Client: The target is a bacterial acylphosphatase: MKRFRAVVRGRVQGVGFRYYTQEKAMSLGLVGYVRNRPDRTVEVIAEGPADTMEEFLRWLHQGPSSASVTRVHVYWQTPQYEFDTFEVRF

My starting antibody Fv is: VH: QVQLVQSGAEVKKPGSSVKVSCKASGGTFSIYGIHWVRQAPGQGLEWIGRILTLFDYTNYNQKFKGRATITADKSTSTAYMELSSLRSEDTAVYYCARVTSHYGRALAYWGQGTLVTVSS VL: QIQLTQSPSSLSASVGDRVTITCSASSSVRNIYWYQQKPGKAPKAWIYYNTNLISGVPSRFSGSGSGTDYTLTISSLQPEDFATYYCQQSNRGIVTFGGGTKVEIK

Folding the sequences together gives this model.
């Protein structure tokens, strides 16, 4: 069981990024949330098994075709088991 | 759409145990937490606990820790709540509930409820 | 554990009245959720993330507040709004509910 907070930079707001992120996380069986930040980055909190968490992180570096991800800052954290699903927050 | 169907009403003696089932249909079972909430007659809602079915990870209201056991069977899309050492004050309607991906942690889907009556 | 105290525990009101229900937390909470429950029925999710209406909830309902103090307001009470309302929070997977506010017809 792993947890991270990721800050995604690039052309990542206004391009459907949050909804594609939710779809990908749910397909991998991960919980957490994604939200837009005022500084035009996207914040992702995710919890799940190590293998799927690493796959999700690789996906975040690429993003959906509608987005242009330039950098992902990753902060690994102790699992909190606080989420029931993967949410889009506003 | 998503439905949560619970097992039928039960009458129990003090000191016994009850196990209530909650079968989910119409959606993906394993990626949502399943909560258990009870309501005694004329009283408010009391959260018992929840299970993260993907991880077999449980959280309990401290009041019920040691008496409540929440489990899930992914193959049948069914969650269970067992309450042991029953007392008359455990008489209540027991609900299962879960979130949806759209409304955050709001419990958007509820089972029909299971009346458990504990009488001497 | 965060305790939620609702006030009042009950009230009587007439159709058309403005109704305000409060939910006070024992420590700061980020998000409050509200539920409507009618007798003999399971609760229904009503408001999420403090202020957002669940789909199908009439616009006469609103939520507000931050920190420890939150409110649910019905701007013009309708016959179908007579019910009990509960607030709820979730922190680190632990859920608590308020004690409920019963809204009755005058």
């Amino acid at each position: 069981m792993k947890r991270f907070r990721a800050v995604v930079r690039g052309r990542v707001q206004g391009v459907g990024f949050r909804y594609y992120t939710q779809e990908k996380a749910m397909s991998l069986g991960l919980v957490g949330y994604v939200r837009n930040r005022p500084d035009r980055t996207v914040e992702v909190i995710a919890e799940g098994p190590a293998d799927t968490m690493e796959e999700f992180l690789r996906w975040l570096h690429q993003g959906p075709s509608s987005a242009s991800v330039t950098r992902v800052h990753v902060y690994w954290q102790t699992p909190q088991y606080e989420f029931d699903t993967f949410e889009v927050r506003f | 759409q998503v439905q949560l169907v619970q097992s039928g009403a039960e009458v129990k003696k003090p000191g016994s145990s009850v196990k209530v089932s909650c079968k989910a249909s119409g959606g993906t079972f394993s990626i949502y937490g399943i909560h258990w909430v009870r309501q005694a007659p004329g009283q408010g809602l009391e959260w018992i606990g929840r299970i993260l079915t993907l991880f077999d990870y449980t959280n309990y209201n401290q009041k019920f820790k040691g008496r409540a056991t929440i489990t899930a069977d992914k193959s049948t899309s069914t969650a269970y709540m067992e309450l042991s050492s029953l007392r008359s004050e455990d008489t209540a309607v027991y609900y299962c509930a879960r979130v949806t991906s759209h409304y955050g942690r709001a419990l958007a889907y509820w089972g029909q409820g299971t009346l458990v009556t504990v009488s001497s | 554990q965060i305790q939620l105290t609702q006030s009042p525990s009950s009230l009587s009101a007439s159709v058309g009245d403005r109704v305000t229900i409060t939910c006070s937390a024992s420590s700061s909470v980020r998000n409050i959720y509200w539920y409507q429950q009618k007798p003999g029925k399971a609760p229904k999710a009503w408001i999420y993330y403090n202020t957002n209406l669940i789909s199908g909830v009439p616009s006469r309902f609103s939520g507000s507040g931050s920190g420890t103090d939150y409110t649910l307001t019905i701007s013009s009470l309708q016959p179908e709004d007579f019910a009990t309302y509960y607030c709820q929070q979730s922190n680190r997977g632990i859920v608590t509910f308020g004690g409920g506010t019963k809204v009755e017809i005058k």

Where does it sit?

Consultant: Mainly along target residues Q80 to F90. Target D84 is central, meeting VH G33, H35, R50 and V99. Elsewhere, VH F55 rests against target M1, V31, G48 and P49, and VH I31 and Y32 cover target M26. Numbering runs sequentially along each chain. Every structure and binding verdict here is computed from a model of the interface, not measured.

Client: Does the VH L54V mutant gain or lose affinity?

Consultant: Neither, as predicted. Leucine and valine both lie against target G29, so the shorter side chain seems sufficient. The starting design remains the parent, which changes only when a mutant improves on it.

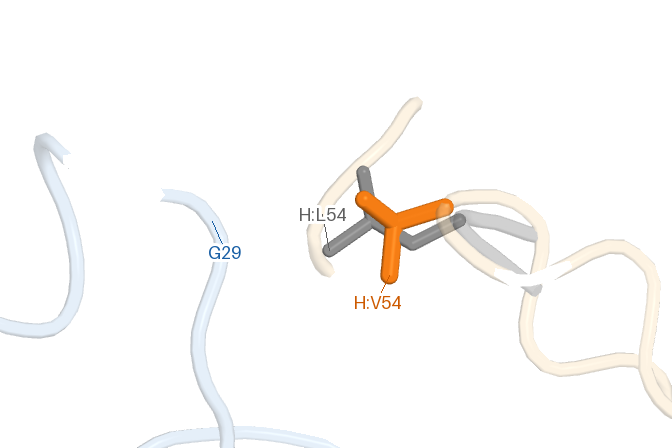
VH L54V beside target G29, with the old side chain gray, the new one orange and target residues blue. These views use one predicted model apiece and draw its polar contacts as dashes; the text counts only contacts that most of the models share.

Client: Say we make VH L54V + VL R92K. Gain, loss or no real change?

Consultant: No real change is predicted. VH V54 now only grazes target G29. The lysine gives up arginine's hydrogen bond to target Q80 and just brushes Q80 and E82, suggesting that bond is dispensable.

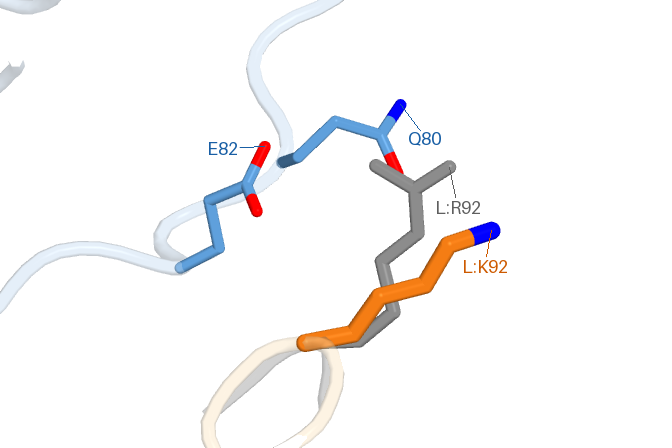
VL R92K with target Q80 and E82.

Client: Suppose we introduce VH T53P + VL R92K. What happens to binding?

Consultant: Little change is expected. Neither threonine nor proline at this CDR-H2 position holds a steady target contact. The lysine again lets go of target Q80, only skimming E82.

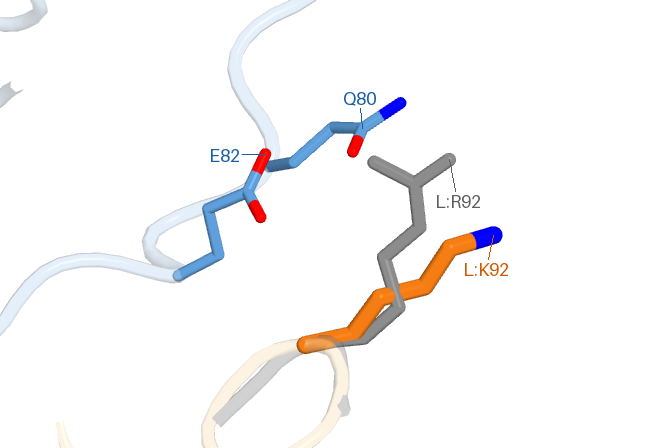
VL R92K near target Q80 and E82.

Client: Is VH L52G bad news for binding?

Consultant: Yes, the predicted loss is large. Leucine lies against target Y81, and glycine removes that side chain while potentially loosening CDR-H2. The mutant cannot be placed reliably, so that explanation is tentative.

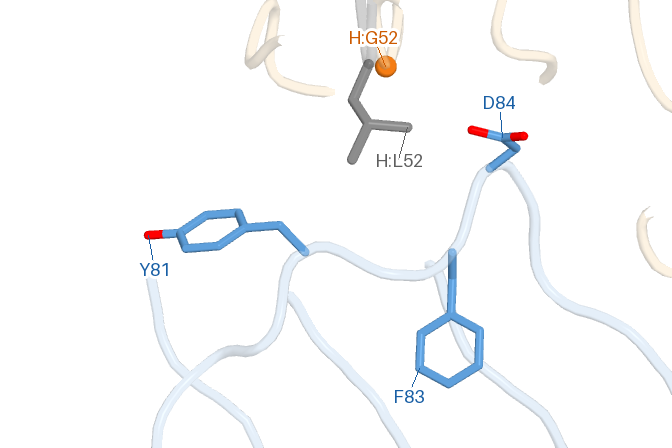
VH L52G with target Y81, F83 and D84.

Client: Is the target held less tightly after VH Y103M + VL V29I?

Consultant: No, more tightly in the model. Neither original residue has a steady target contact. Afterwards, VH M103 grazes target E87 and VL I29 still has none. New contacts appear elsewhere: VH S101 pairs backbone to backbone with target V88, the VH G104 backbone hydrogen-bonds to target E87, and VH L52 meets target D84. CDR-H3 may be settling better, though neither swap can be credited alone. This becomes the parent.

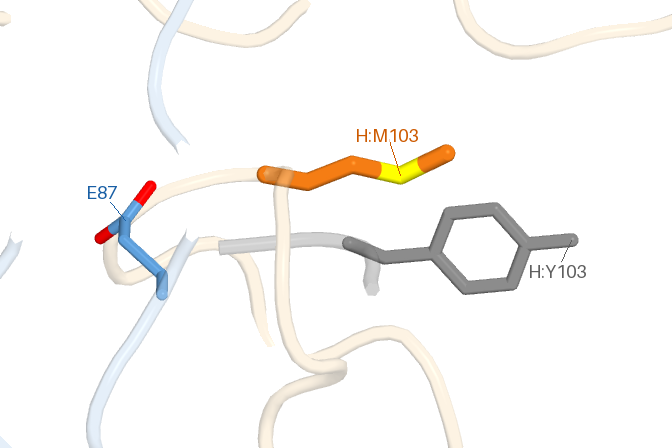
VH Y103M with target E87.

Client: Does VH Y32W impair binding?

Consultant: Yes, severely, by prediction. Tyrosine rests on target T85, and tryptophan reaches M26 too. However, three backbone hydrogen bonds disappear: VH I31 to target T85, VH S101 to target V88, and VH G104 to target E87. The larger ring may displace both loops.

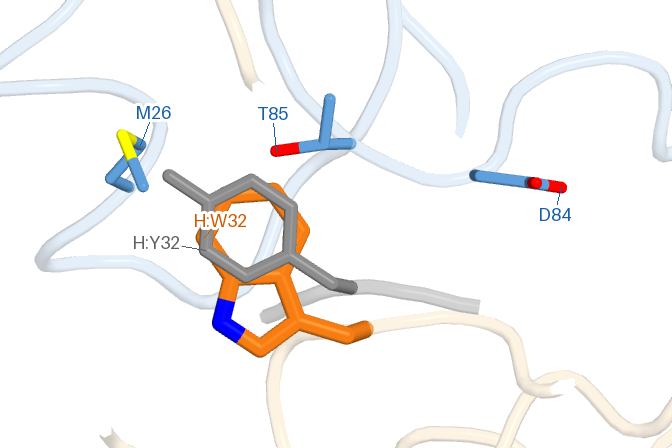
VH Y32W with target M26, D84 and T85.

Client: Does VH V99K lose or gain affinity against the parent?

Consultant: It loses a great deal of predicted affinity. Lysine keeps valine's contact with target D84 and adds a salt bridge, so the contacts don't explain it. Burying a long, charged side chain may cost more than the bridge returns.

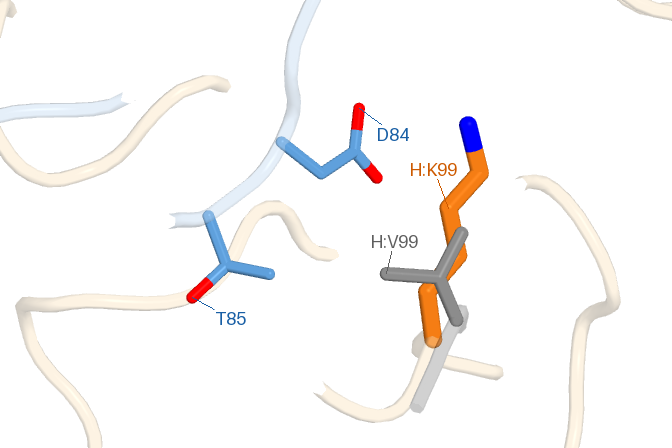
VH V99K with target D84 and T85.

Client: Say we build VH Y32T + VH H102W. Gain, loss or neither?

Consultant: A large predicted loss. Threonine only skims target D84 and T85, where tyrosine sits firmly on T85, and tryptophan loses histidine's light touch on target E87 and V88. The backbone bonds from VH G33, S101 and G104 vanish. Gains elsewhere, including a salt bridge from VH R105 to target E87, apparently cannot compensate. Either swap could be responsible.

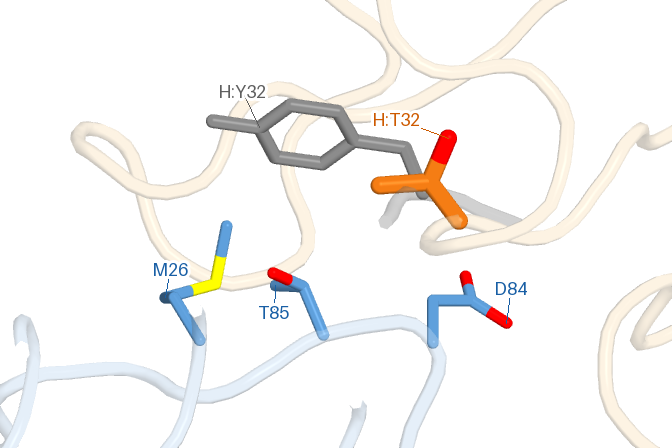
VH Y32T with target M26, D84 and T85.

Client: Suppose VH L52V + VL R92Y goes in. How does binding respond?

Consultant: It is expected to weaken sharply. Leucine's packing against target D84 dwindles to glancing contacts with F83 and D84. Tyrosine touches target Q80 without arginine's hydrogen bond. VH R50 gains a bond to the target F83 backbone, but those from VH S101 to target V88 and VL Y49 to target R89 go. This mutant alone cannot separate the swaps.

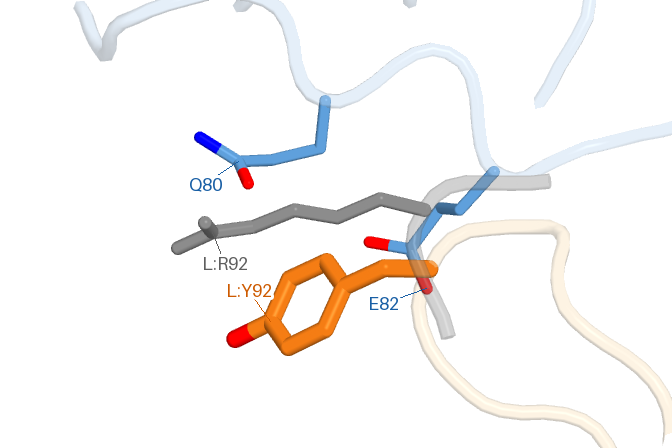
VL R92Y with target Q80 and E82.

Client: Is VH L54M bad news?

Consultant: No, good news for predicted binding. Leucine lies against target G29, whereas methionine reaches target V31. Its flexible side chain plausibly finds a better hydrophobic partner there. The swap joins the parent.

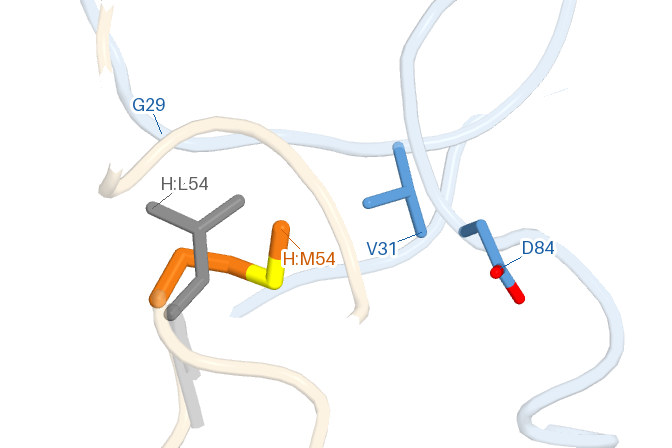
VH L54M with target G29, V31 and D84.

Client: Does VL R92Y loosen the hold on the target?

Consultant: No, the modelled hold is about equal. Packing against target Q80 replaces the hydrogen bond to it, and VH L52 picks up target Y81. That points to VH L52V as the likelier problem in the earlier pair, although the parent now differs.

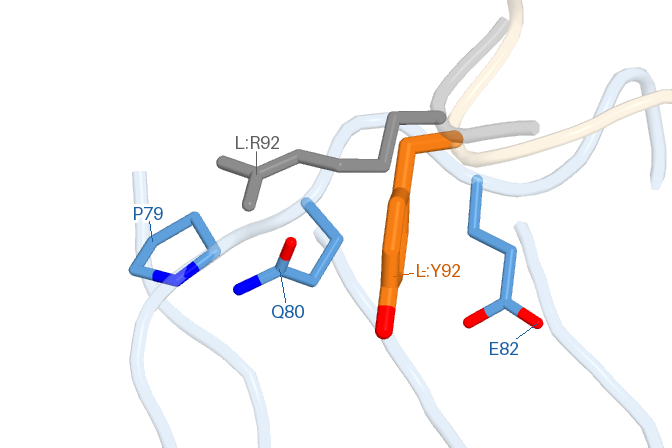
VL R92Y with target P79, Q80 and E82.

Client: Does VH Y32W + VH S101D impair binding?

Consultant: Yes, the computed loss is large. Tryptophan again adds target M26 to the T85 contact. Aspartate keeps serine's backbone bond to target Q22 but loses the one to V88. VH Y32W fares badly alone, so the aspartate's own effect is unclear.

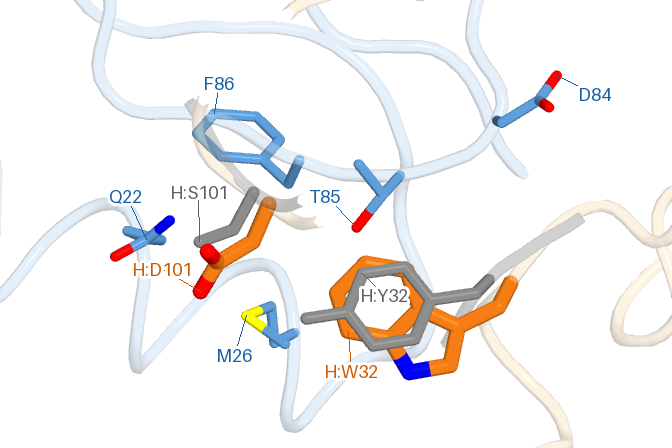
VH Y32W + VH S101D with target Q22, M26, D84, T85 and F86.

Client: Does VH I31N gain or lose affinity?

Consultant: It gains predicted affinity. Asparagine keeps isoleucine's contact with target M26 and its backbone bond to target T85, and adds a hydrogen bond to the M26 backbone. The amide probably satisfies a polar group that a hydrocarbon side chain cannot. This mutant is the new parent.

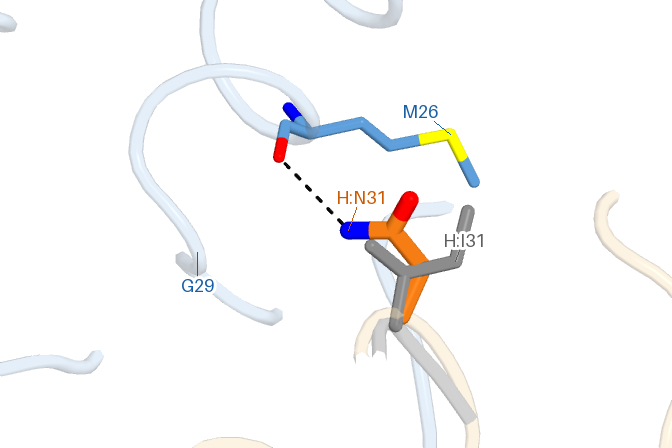
VH I31N with target M26 and G29.

Client: Say we put VH T53P + VL R92K into this parent. Gain, loss or no change?

Consultant: No real change in the prediction. VH position 53 still has no steady target contact, and this time lysine retains the hydrogen bond to target Q80. VH Y32 picks up target M26 and VH R50 bonds to the target F83 backbone, without evident benefit.

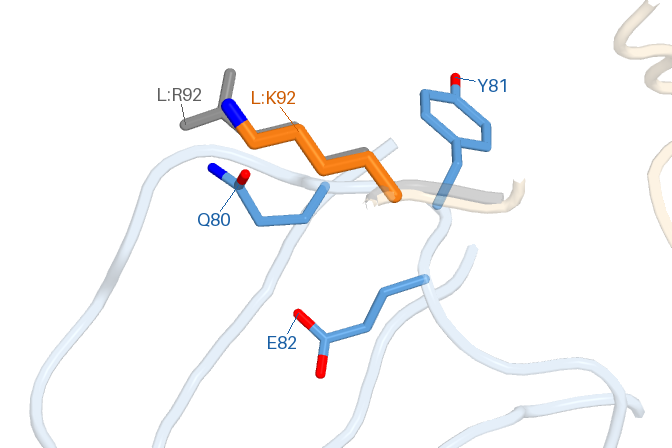
VL R92K with target Q80, Y81 and E82.

Client: What happens to binding with VH R105S?

Consultant: Very little, the model suggests. Arginine bonds to the target E82 backbone but sits near the positively charged target R89. Serine has no steady contact, so losing the bond and relieving the repulsion may cancel out.

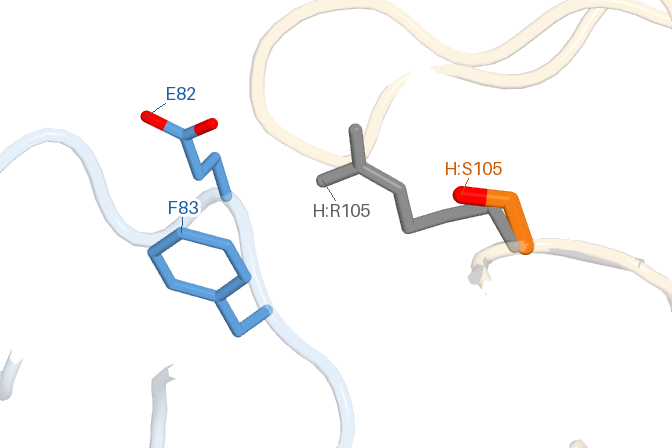
VH R105S with target E82 and F83.

Client: Is VH R50E bad news for binding?

Consultant: Yes, predicted binding falls steeply. Arginine bonds to the target Y81 backbone and forms a salt bridge with target D84. Glutamate loses both and puts a negative charge beside D84, which likely repels it. VH R105 switches from target E82 to D84, and VH S101 loses its bond to target V88.

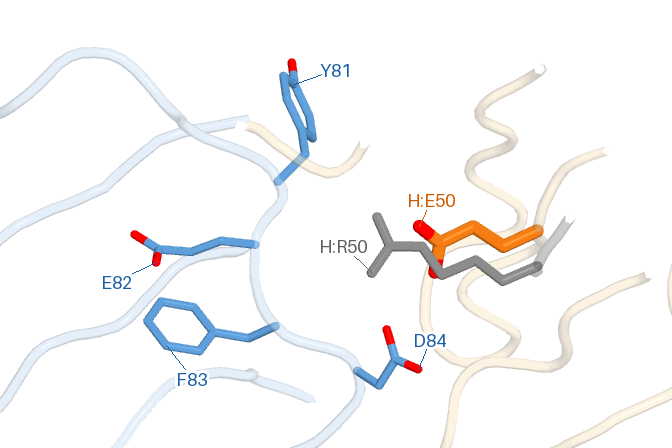
VH R50E with target Y81, E82, F83 and D84.

Client: Is the target bound less tightly after VH S30I + VH R105S?

Consultant: No, about as tightly, by prediction. Neither residue at VH position 30 steadily engages the target, and VH S105 again sheds both the bond to target E82 and the charge near target R89.

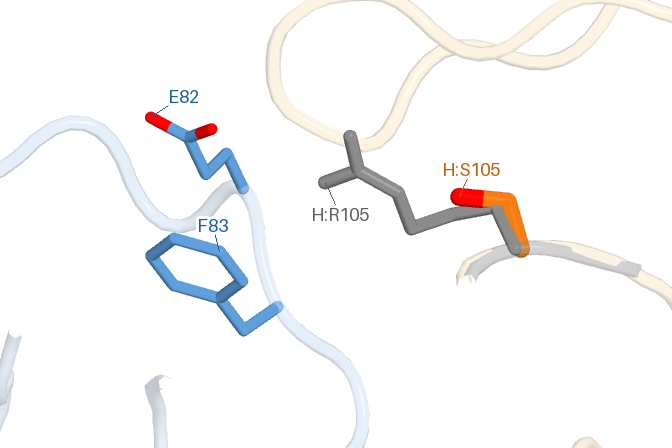
VH R105S near target E82 and F83.

Client: Does VL R92N impair binding?

Consultant: No, modelled binding stays intact. Asparagine trades the hydrogen bond to target Q80 for faint contacts with Q80, Y81 and E82, and VH R105 no longer sits close to target R89. The parent stays.

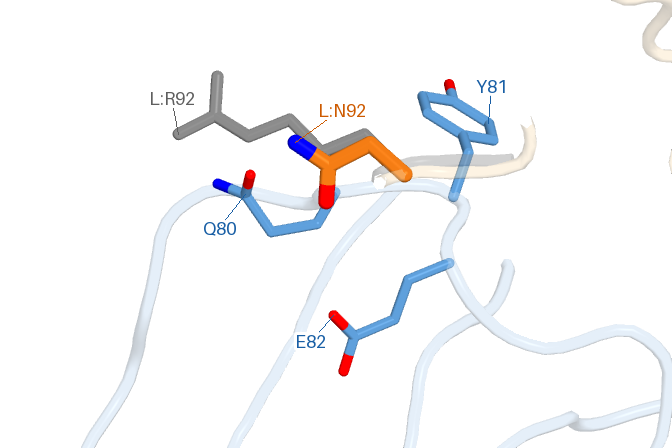
VL R92N with target Q80, Y81 and E82.

Client: Which design comes out best overall?

Consultant: The one carrying VH I31N + VH L54M + VH Y103M + VL V29I. It is predicted to bind far better than the start, with a confidently modelled interface: VH: QVQLVQSGAEVKKPGSSVKVSCKASGGTFSNYGIHWVRQAPGQGLEWIGRILTMFDYTNYNQKFKGRATITADKSTSTAYMELSSLRSEDTAVYYCARVTSHMGRALAYWGQGTLVTVSS VL: QIQLTQSPSSLSASVGDRVTITCSASSSIRNIYWYQQKPGKAPKAWIYYNTNLISGVPSRFSGSGSGTDYTLTISSLQPEDFATYYCQQSNRGIVTFGGGTKVEIK

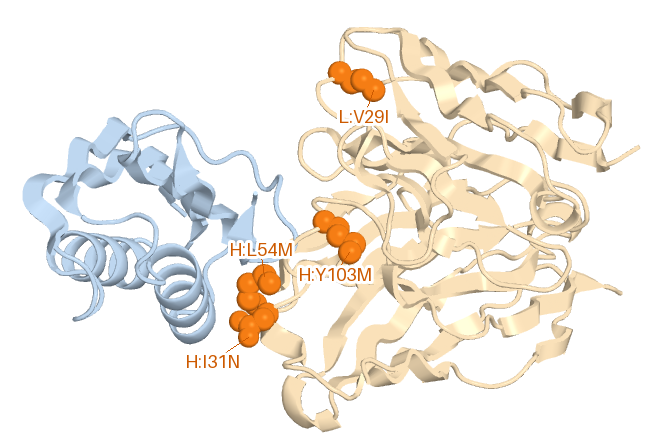
The final complex, with the target pale blue, the binder pale orange and side chains that differ from the start as orange spheres.

Client: What does this target want from a binder?

Consultant: The predictions favor surrounding target D84 with a positive VH R50, hydrogen bonds from VH H35 and the G33 backbone, and aliphatic VH L52 and V99. They favor tyrosine at VH 32 against target T85, an amide at VH 31 for the target M26 backbone, and methionine at VH 54 against target V31. Aromatic VH F55, VH Y57 and VL Y49 also line the interface, though no swap tests them.

VL 92 and VH 105 tolerate the alternatives seen without predicted gain. The predictions argue against an acid at VH 50, lysine at VH 99, tryptophan at VH 32 and a smaller side chain at VH 52. They also favor preserving the CDR-H3 backbone bonds to target E87 and V88, since several mutants that add contacts elsewhere while losing one or both fare far worse.